# Mutational analysis of a nanobody designed against CcmA

The target is the cell shape determination protein CcmA from Burkholderiales.

Target sequence: MFKKLKLGQPSKDQQIDKTVIGQSAVVVGNIVSQDLVQLKGHVVGNIDVNGSPNAQLSVLSQAHVEGDINAQQAVVNGVVMGNIESNGRVELHAGADVKGNISYATMAIEHGAKLYGMMSNNNVEQH

Starting nanobody, numbered sequentially along the chain: QVQLVESGGGLVQPGGSLRLSCAASGFTDSIAGMAWFRQAPGKEREGVSWLRLLTGGTTYVDSVKDRFTISRHNANNTVYLQMNMLKPEDTAIYYCAARDRNGQGYRAERYAYWGQGTQVTVSS

Computed backbone of the complex, before any changes:
Amino acid sequence: MFKKLKLGQPSKDQQIDKTVIGQSAVVVGNIVSQDLVQLKGHVVGNIDVNGSPNAQLSVLSQAHVEGDINAQQAVVNGVVMGNIESNGRVELHAGADVKGNISYATMAIEHGAKLYGMMSNNNVEQH
Amino acid sequence: QVQLVESGGGLVQPGGSLRLSCAASGFTDSIAGMAWFRQAPGKEREGVSWLRLLTGGTTYVDSVKDRFTISRHNANNTVYLQMNMLKPEDTAIYYCAARDRNGQGYRAERYAYWGQGTQVTVSS
């Protein structure tokens, strides 16, 4: 029984396990992955990207997420209407527009990023 | 009203296994996560494992990763913590906790509902 579907392998450069939600796509439902996820389109649902060193969610500048995000690493350059939780790194790039609360272990915010919510650090064991 | 009842604690030798159970009742639609925390004598309560109910996603603190597994039975609203390869430093009172969507985060103060705890002792 075939357990993995191989569609659209990269060209001859290299092979990377990643999920891309294209700019014209609208996903209604959850996305759960242990690898790299790139969002260019619209997601209505919750996103959970954890479980490996490569786990990362990228919300690109044209993307919209309506729901909550839990990710090992999150890089946001688009719109998120919901909360973001990470036990690792959250980056808000210049195009980021987040309406919700963010919890993180480490965080970077570029000039121009917008956050309408509260930030809280998950790392309490400093001293 | 939310109620959490832990069971399955006890005395076990190093290298042994235990399975903790957390029977949950009274959940509302707003409950978004469950977790196990533990507190050793003289130490602060620390998170061990987190389960996100809406996605099924799990997270573990590094010290228990690959030894502990959090899981859920859909039919009876019970969350488990399977603990393998137990070490003396795992000795603690283990607490089951739950939170709603507004209590997001990994720290204990984000969790509104708590059980009374079950003792786990790892000793020869």
């Amino acid at each position: 029984m075939f357990k993995k579907l191989k569609l659209g392998q990269p060209s001859k450069d290299q092979q990377i396990d990643k999920t891309v939600i294209g700019q014209s796509a609208v996903v209604v439902g959850n996305i759960v992955s242990q690898d790299l996820v790139q969002l260019k389109g619209h997601v209505v649902g919750n996103i959970d990207v954890n479980g490996s060193p490569n786990a990362q969610l990228s919300v690109l500048s044209q993307a919209h997420v309506e729901g909550d995000i839990n990710a090992q690493q999150a890089v946001v350059n688009g719109v998120v209407m919901g909360n973001i939780e990470s036990n690792g790194r959250v980056e808000l790039h210049a195009g980021a527009d987040v309406k919700g609360n963010i919890s993180y272990a480490t965080m970077a915010i570029e000039h121009g990023a917008k956050l309408y919510g509260m930030m809280s650090n998950n790392n309490v064991e400093q001293h | 009203q939310v109620q959490l009842v832990e069971s399955g604690g006890g005395l076990v030798q190093p290298g042994g296994s235990l399975r903790l159970s957390c029977a949950a009742s009274g959940f509302t639609d707003s409950i978004a996560g469950m977790a196990w925390f533990r507190q050793a004598p003289g130490k602060e309560r620390e998170g061990v494992s987190w389960l996100r109910l809406l996605t099924g996603g799990t997270t573990y603190v590094d010290s228990v990763k690959d030894r502990f597994t959090i899981s859920r039975h859909n039919a009876n609203n019970t969350v488990y913590l399977q603990m393998n390869m137990l070490k003396p430093e795992d000795t603690a009172i283990y607490y089951c906790a739950a939170r709603d969507r507004n209590g997001q985060g990994y720290r204990a103060e984000r969790y509104a509902y708590w059980g009374q705890g079950t003792q786990v002792t790892v000793s020869s």

All structures and effects on binding described here come from computation, and none from experiment.

## Trial 1: T59->S and Y106->Q

Nanobody T59, in CDR2, grazes target N50 and N87. Y106, in CDR3, hydrogen-bonds to target N70, rests against S86, N87 and N122, and bonds to N122 through its backbone. Compared with the parent sequence (the best design so far, here the starting one), the double mutant has far weaker predicted binding. No reliable complex emerges. Losing the aromatic ring is a plausible cause, although the two mutations are not separated.

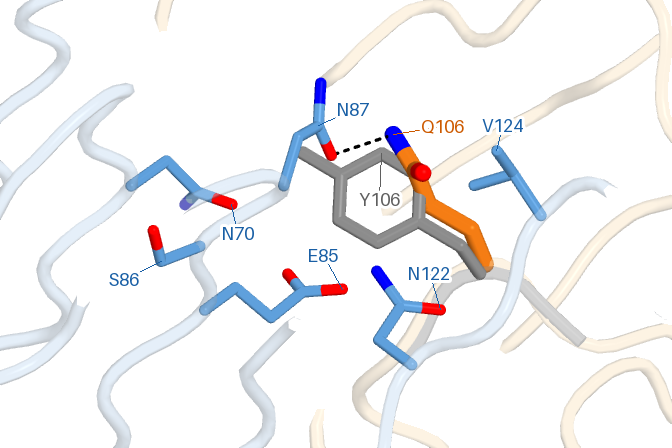
Y106->Q near target N70, S86, N87 and N122, with the old side chain gray, the new one orange and target residues blue. These views use one predicted model apiece and draw its polar contacts as dashes; the text follows the consensus of the predictions, so the two can differ.

## Trial 2: R52->F

R52, in CDR2, forms a salt bridge with target D48 and lies against N70. Swapped into the parent sequence, R52->F severely impairs modelled binding. The nanobody's placement becomes uncertain, probably because an uncharged ring cannot replace arginine as a partner for the aspartate.

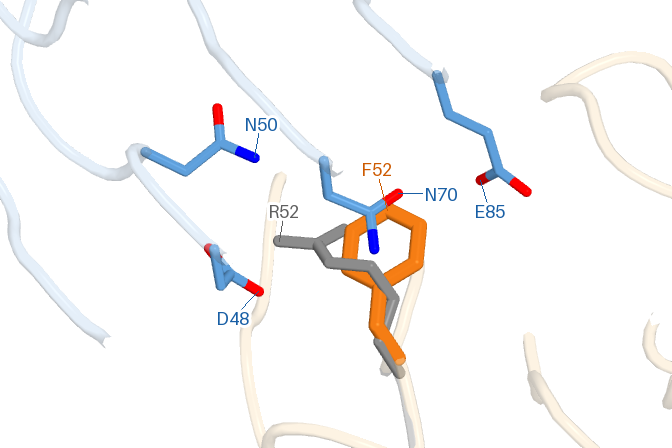
R52->F beside target D48, N50, N70 and E85.

## Trial 3: G57->Y and Q104->A

G57, in CDR2, has marginal contact with target D48, while Q104, in CDR3, lies across target N83, E85 and N101. Together, the mutations seem to diminish predicted affinity greatly. No dependable binding geometry is found. Tyrosine may crowd CDR2, alanine may leave the CDR3 contact underfilled, or both.

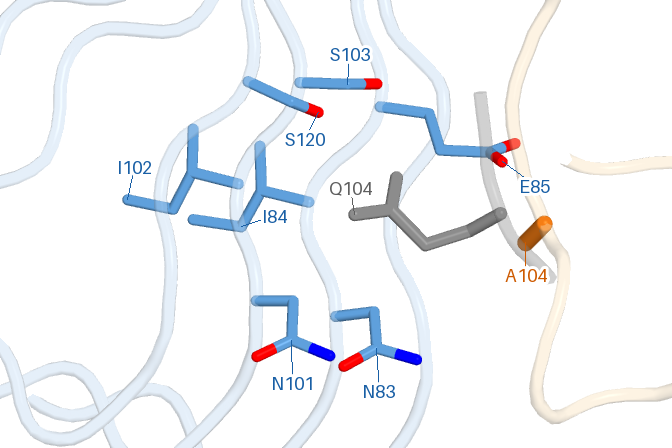
Q104->A, superposed on the parent's pose, with target N83, E85 and N101.

## Trial 4: G57->K

Here G57, which only brushes target D48, is mutated alone. Relative to the parent sequence, G57->K is predicted to bind far more weakly. The model cannot place the variant with confidence, even though lysine could in principle pair with the aspartate. The loop may need glycine's small size or its unusual backbone freedom.

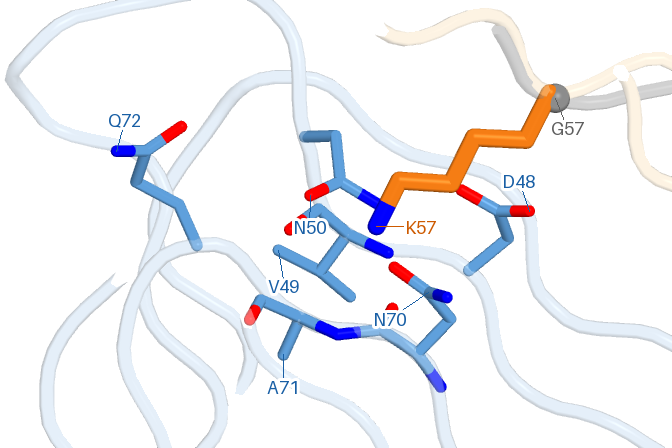
G57->K, superposed on the parent's pose, near target D48, N50 and N70.

## Trial 5: G33->A and Q104->V

G33, in CDR1, has no persistent target contact, whereas Q104 meets target N83, E85 and N101. Introduced into the parent sequence, the pair boosts predicted binding, and both mutations are carried forward.

A33 likewise makes no steady contact, while V104 keeps glutamine's partners and adds target S103. Elsewhere, nanobody Y106 loses its contacts with target N122, and R107 its hydrogen bond to the backbone of target N121. Compact, branched valine may sit more snugly against the target's strands than flexible glutamine, but a contribution from A33 cannot be excluded.

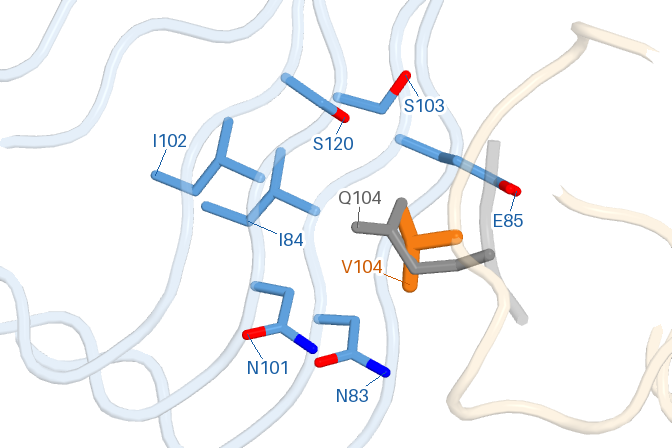
Q104->V against target N83, E85, N101 and S103.

## Trial 6: T59->G and R110->Q

Nanobody T59 now skims only target N87, and R110, in CDR3, hydrogen-bonds to target S120. The combination appears to reduce computed affinity sharply. There is no trustworthy complex to inspect. Glycine could loosen the strand at the end of CDR2, but its effect cannot be disentangled from that of R110->Q.

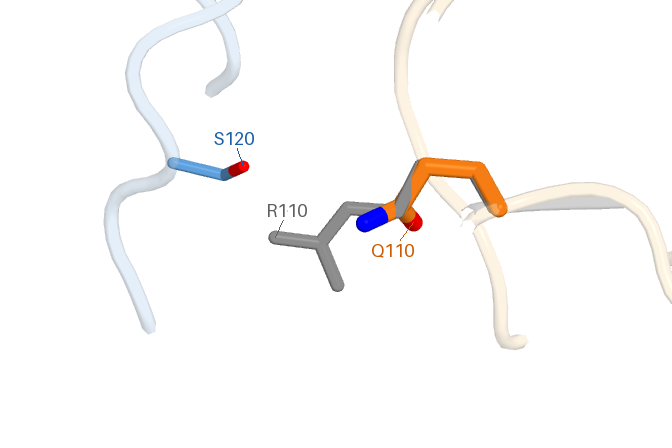
R110->Q beside target S120.

## Trial 7: R99->K and G105->Y

Both CDR3 residues engage target E85, R99 through a salt bridge and G105 through a backbone hydrogen bond. Against the parent sequence, this variant is far weaker in predicted binding. Its position on the target is unresolved. Lysine keeps the charge but lacks arginine's reach and forked hydrogen-bonding group, and tyrosine may push the loop backbone away, so either could disturb the hold on E85.

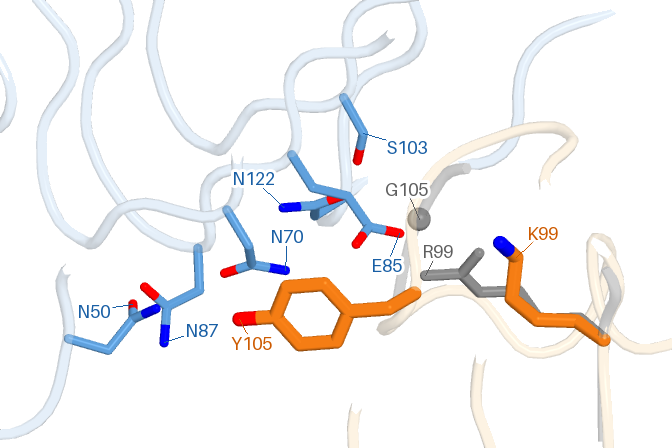
R99->K and G105->Y, overlaid on the parent's pose, with target N70, E85 and N87.

## Trial 8: R52->E and Y106->S

Nanobody R52 pairs with target D48 and touches N70; Y106 hydrogen-bonds to that same N70 and leans on target E85 and N87. Placed in the parent sequence, the two mutations badly impair computed binding. No convincing arrangement results. Glutamate would be expected to repel D48, and serine is probably too short to reach tyrosine's partners.

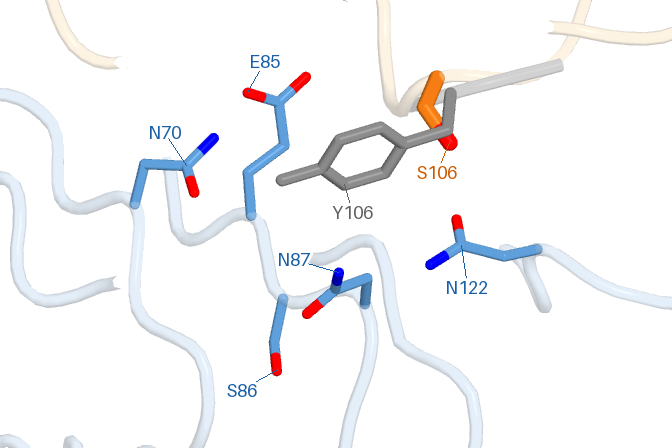
Y106->S, overlaid on the parent's pose, with target N70, E85 and N87.

## Trial 9: L54->Y and R99->W

L54, in CDR2, hydrogen-bonds through its backbone to target N30, and R99 supplies the salt bridge to target E85. These mutations seem to lower modelled affinity drastically. The complex is too uncertain to assign contacts. Tyrosine could in principle retain a backbone bond, whereas tryptophan cannot retain a salt bridge, making R99->W the likelier, though unproven, cause.

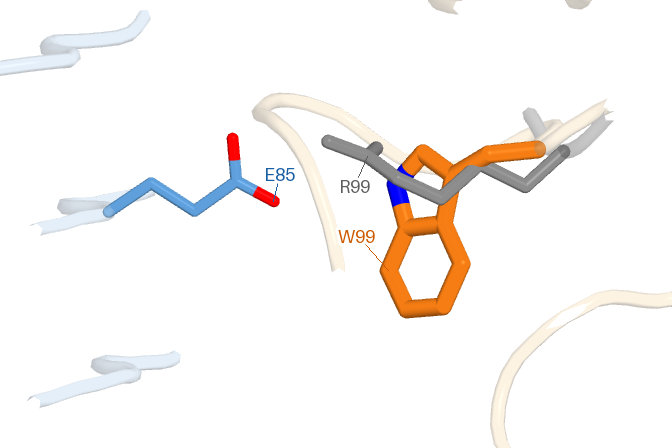
R99->W, superposed on the parent's pose, beside target E85.

## Trial 10: Y106->F

This mutation removes only the hydroxyl of nanobody Y106, which hydrogen-bonds to target N70 and lies against E85 and N87. Compared with the parent sequence, Y106->F gives far weaker predicted binding. Although the ring remains, no reliable pose is obtained. The hydroxyl therefore appears important, probably because it bonds to N70 and suits these polar surroundings.

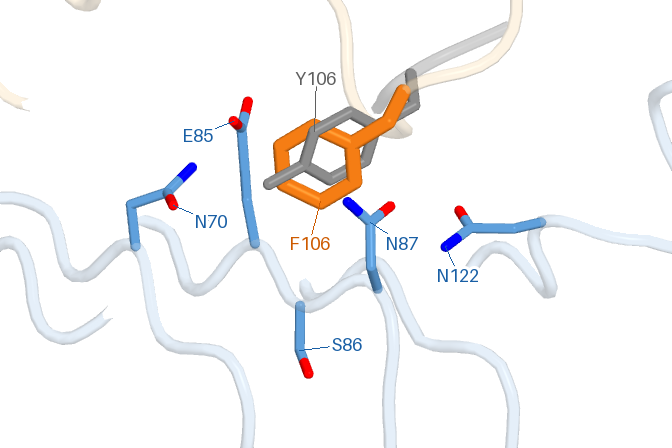
Y106->F among target N70, E85, S86, N87 and N122.

## Trial 11: R107->S and R110->N

R107, in CDR3, lies along target N122, V124 and E125 near the C-terminus, while R110 bonds to target S120. Swapped into the parent sequence, the pair leaves predicted binding about the same and is not retained.

S107 hydrogen-bonds to the backbone of target N123, and N110 has no lasting contact. The new bond may offset what is lost, or the original contacts may contribute little. In this combination, neither arginine seems indispensable.

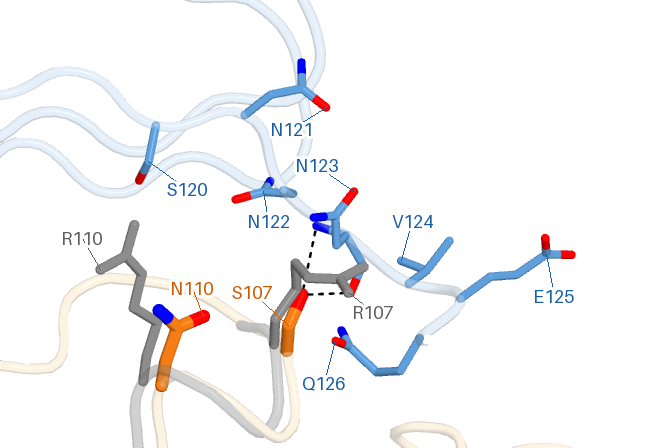
R107->S and R110->N alongside target S120 through Q126.

## Trial 12: V104->A

Nanobody V104 covers target N83, E85, N101 and S103. V104->A seems to diminish predicted affinity, so valine stays. Alanine reaches only N83, suggesting that valine's two methyl groups supply useful packing. Even polar target residues offer carbon surfaces against which a small hydrophobic side chain can settle.

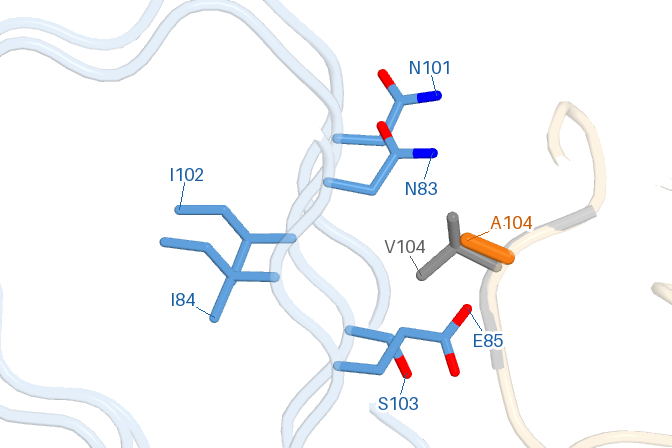
V104->A facing target N83, E85, N101 and S103.

## Trial 13: G105->K and R107->Q

The backbone of nanobody G105 bonds to target E85, and R107 contacts target N122, V124 and E125. Relative to the parent sequence, the double mutant is modelled as a far weaker binder. It adopts no well-defined position. Since G105->Y also accompanied a large loss, there may be little room for a side chain here, although neither trial isolates position 105.

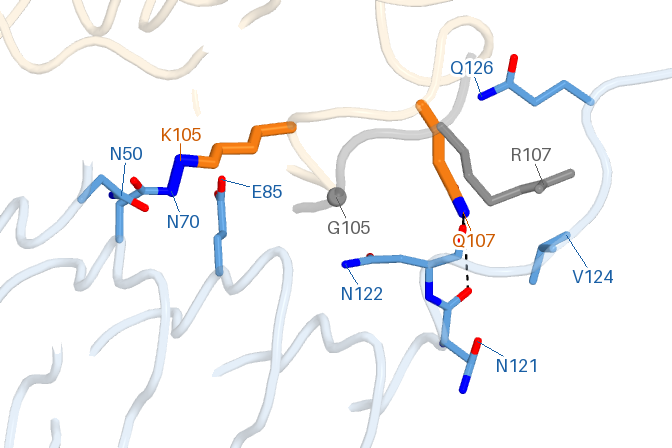
G105->K and R107->Q with target N70, E85, N122 and V124.

## Trial 14: R101->N and R107->L

R101, in CDR3, makes a salt bridge to target D68 and a backbone hydrogen bond to target N83; R107 rests on the target's C-terminal segment. Introducing both mutations into the parent sequence greatly impairs expected binding. New contacts cannot be assigned reliably. Neutral asparagine forfeits the charge pairing with D68, a plausible cost, but leucine may also be responsible.

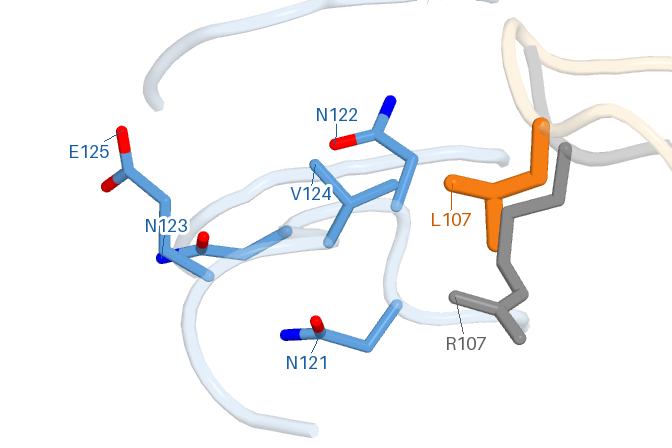
R107->L beside target N121 through E125.

## Trial 15: R107->Y

Nanobody R107, the neighbour of target N122, V124 and E125, is now mutated alone. R107->Y appears to diminish computed affinity severely. Tyrosine nevertheless hydrogen-bonds to the backbone of target N122 and lies against N122 and N123. Contact with V124 and E125 disappears, but it also did with serine in trial 11, so the contacts do not explain this loss.

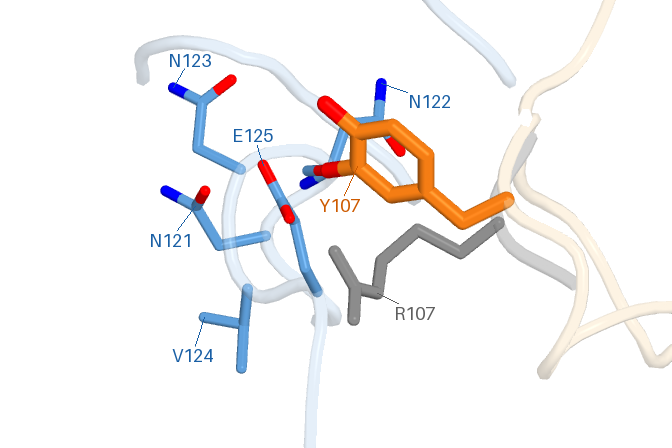
R107->Y near target N122, N123, V124 and E125.

## Trial 16: R52->H and R107->H

Histidine replaces both R52, the partner of target D48 and N70, and R107, which adjoins target N122, V124 and E125. Against the parent sequence, predicted binding is far weaker. No credible complex is obtained. Shorter and mostly neutral, histidine probably cannot sustain the D48 salt bridge, consistent with the other R52 variants. A ring at position 107 may add its own penalty.

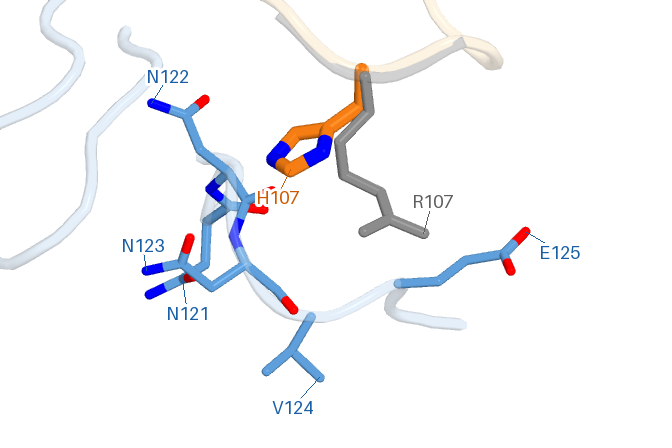
R107->H, overlaid on the parent's pose, with target N121 through E125.

## Trial 17: G103->N

G103, in CDR3, makes no sustained contact with the target. Swapped into the parent sequence, G103->N boosts predicted binding and is kept.

The asparagine has no steady contact either, but its neighbours gain some. Nanobody N102 now hydrogen-bonds to target N83 and, through its backbone, to target N101, while V104 also reaches target I102. The effect is probably indirect: replacing a flexible glycine may favor a loop shape that fits the target more closely.

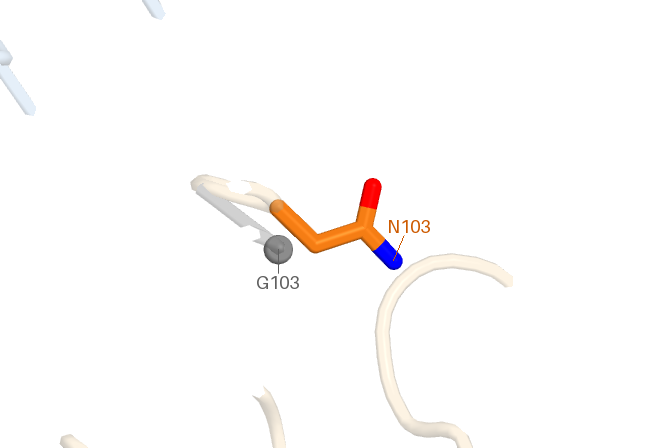
G103->N in the nanobody, with no target residue near enough to be drawn.

## The resulting design and the target's preferences

The best design carries G33->A, G103->N and Q104->V, and its predicted binding is far stronger than that of the starting nanobody. Its interface is modelled with confidence, although framework E44 lies near the like-charged target E125.

Final sequence: QVQLVESGGGLVQPGGSLRLSCAASGFTDSIAAMAWFRQAPGKEREGVSWLRLLTGGTTYVDSVKDRFTISRHNANNTVYLQMNMLKPEDTAIYYCAARDRNNVGYRAERYAYWGQGTQVTVSS

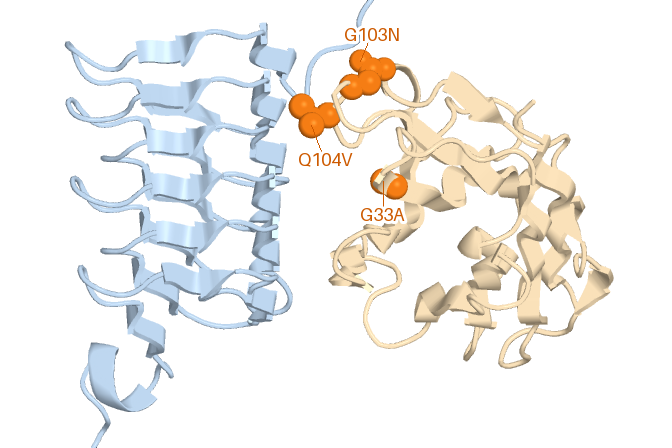
The whole final complex, with the target pale blue, the nanobody pale orange and side chains that differ from the start as orange spheres.

The predictions favor a binder that meets the acidic residues on CcmA's strands with arginines: R52 for target D48, R99 for E85 and R101 for D68. The evidence is most direct for R52, as the other two are mutated only in pairs. Position 106 calls for tyrosine, with its hydroxyl directed at target N70. CDR2 adds hydrogen bonds from the L54 backbone to target N30 and from T55, which is never varied, to target D48.

Within CDR3, the models prefer compact, branched valine at 104, asparagine at 103, apparently for loop shape, and probably glycine at 105. A33 accompanies the improvement without demonstrated benefit of its own. Positions 107 and 110 accept serine and asparagine together, though with no gain.

The predictions argue against removing the salt bridges or the Y106 hydroxyl, trimming V104 to alanine, and placing tyrosine at 107. Large side chains at 57 or 105 and replacements of T59 also look unfavorable, although among these only G57->K is examined alone.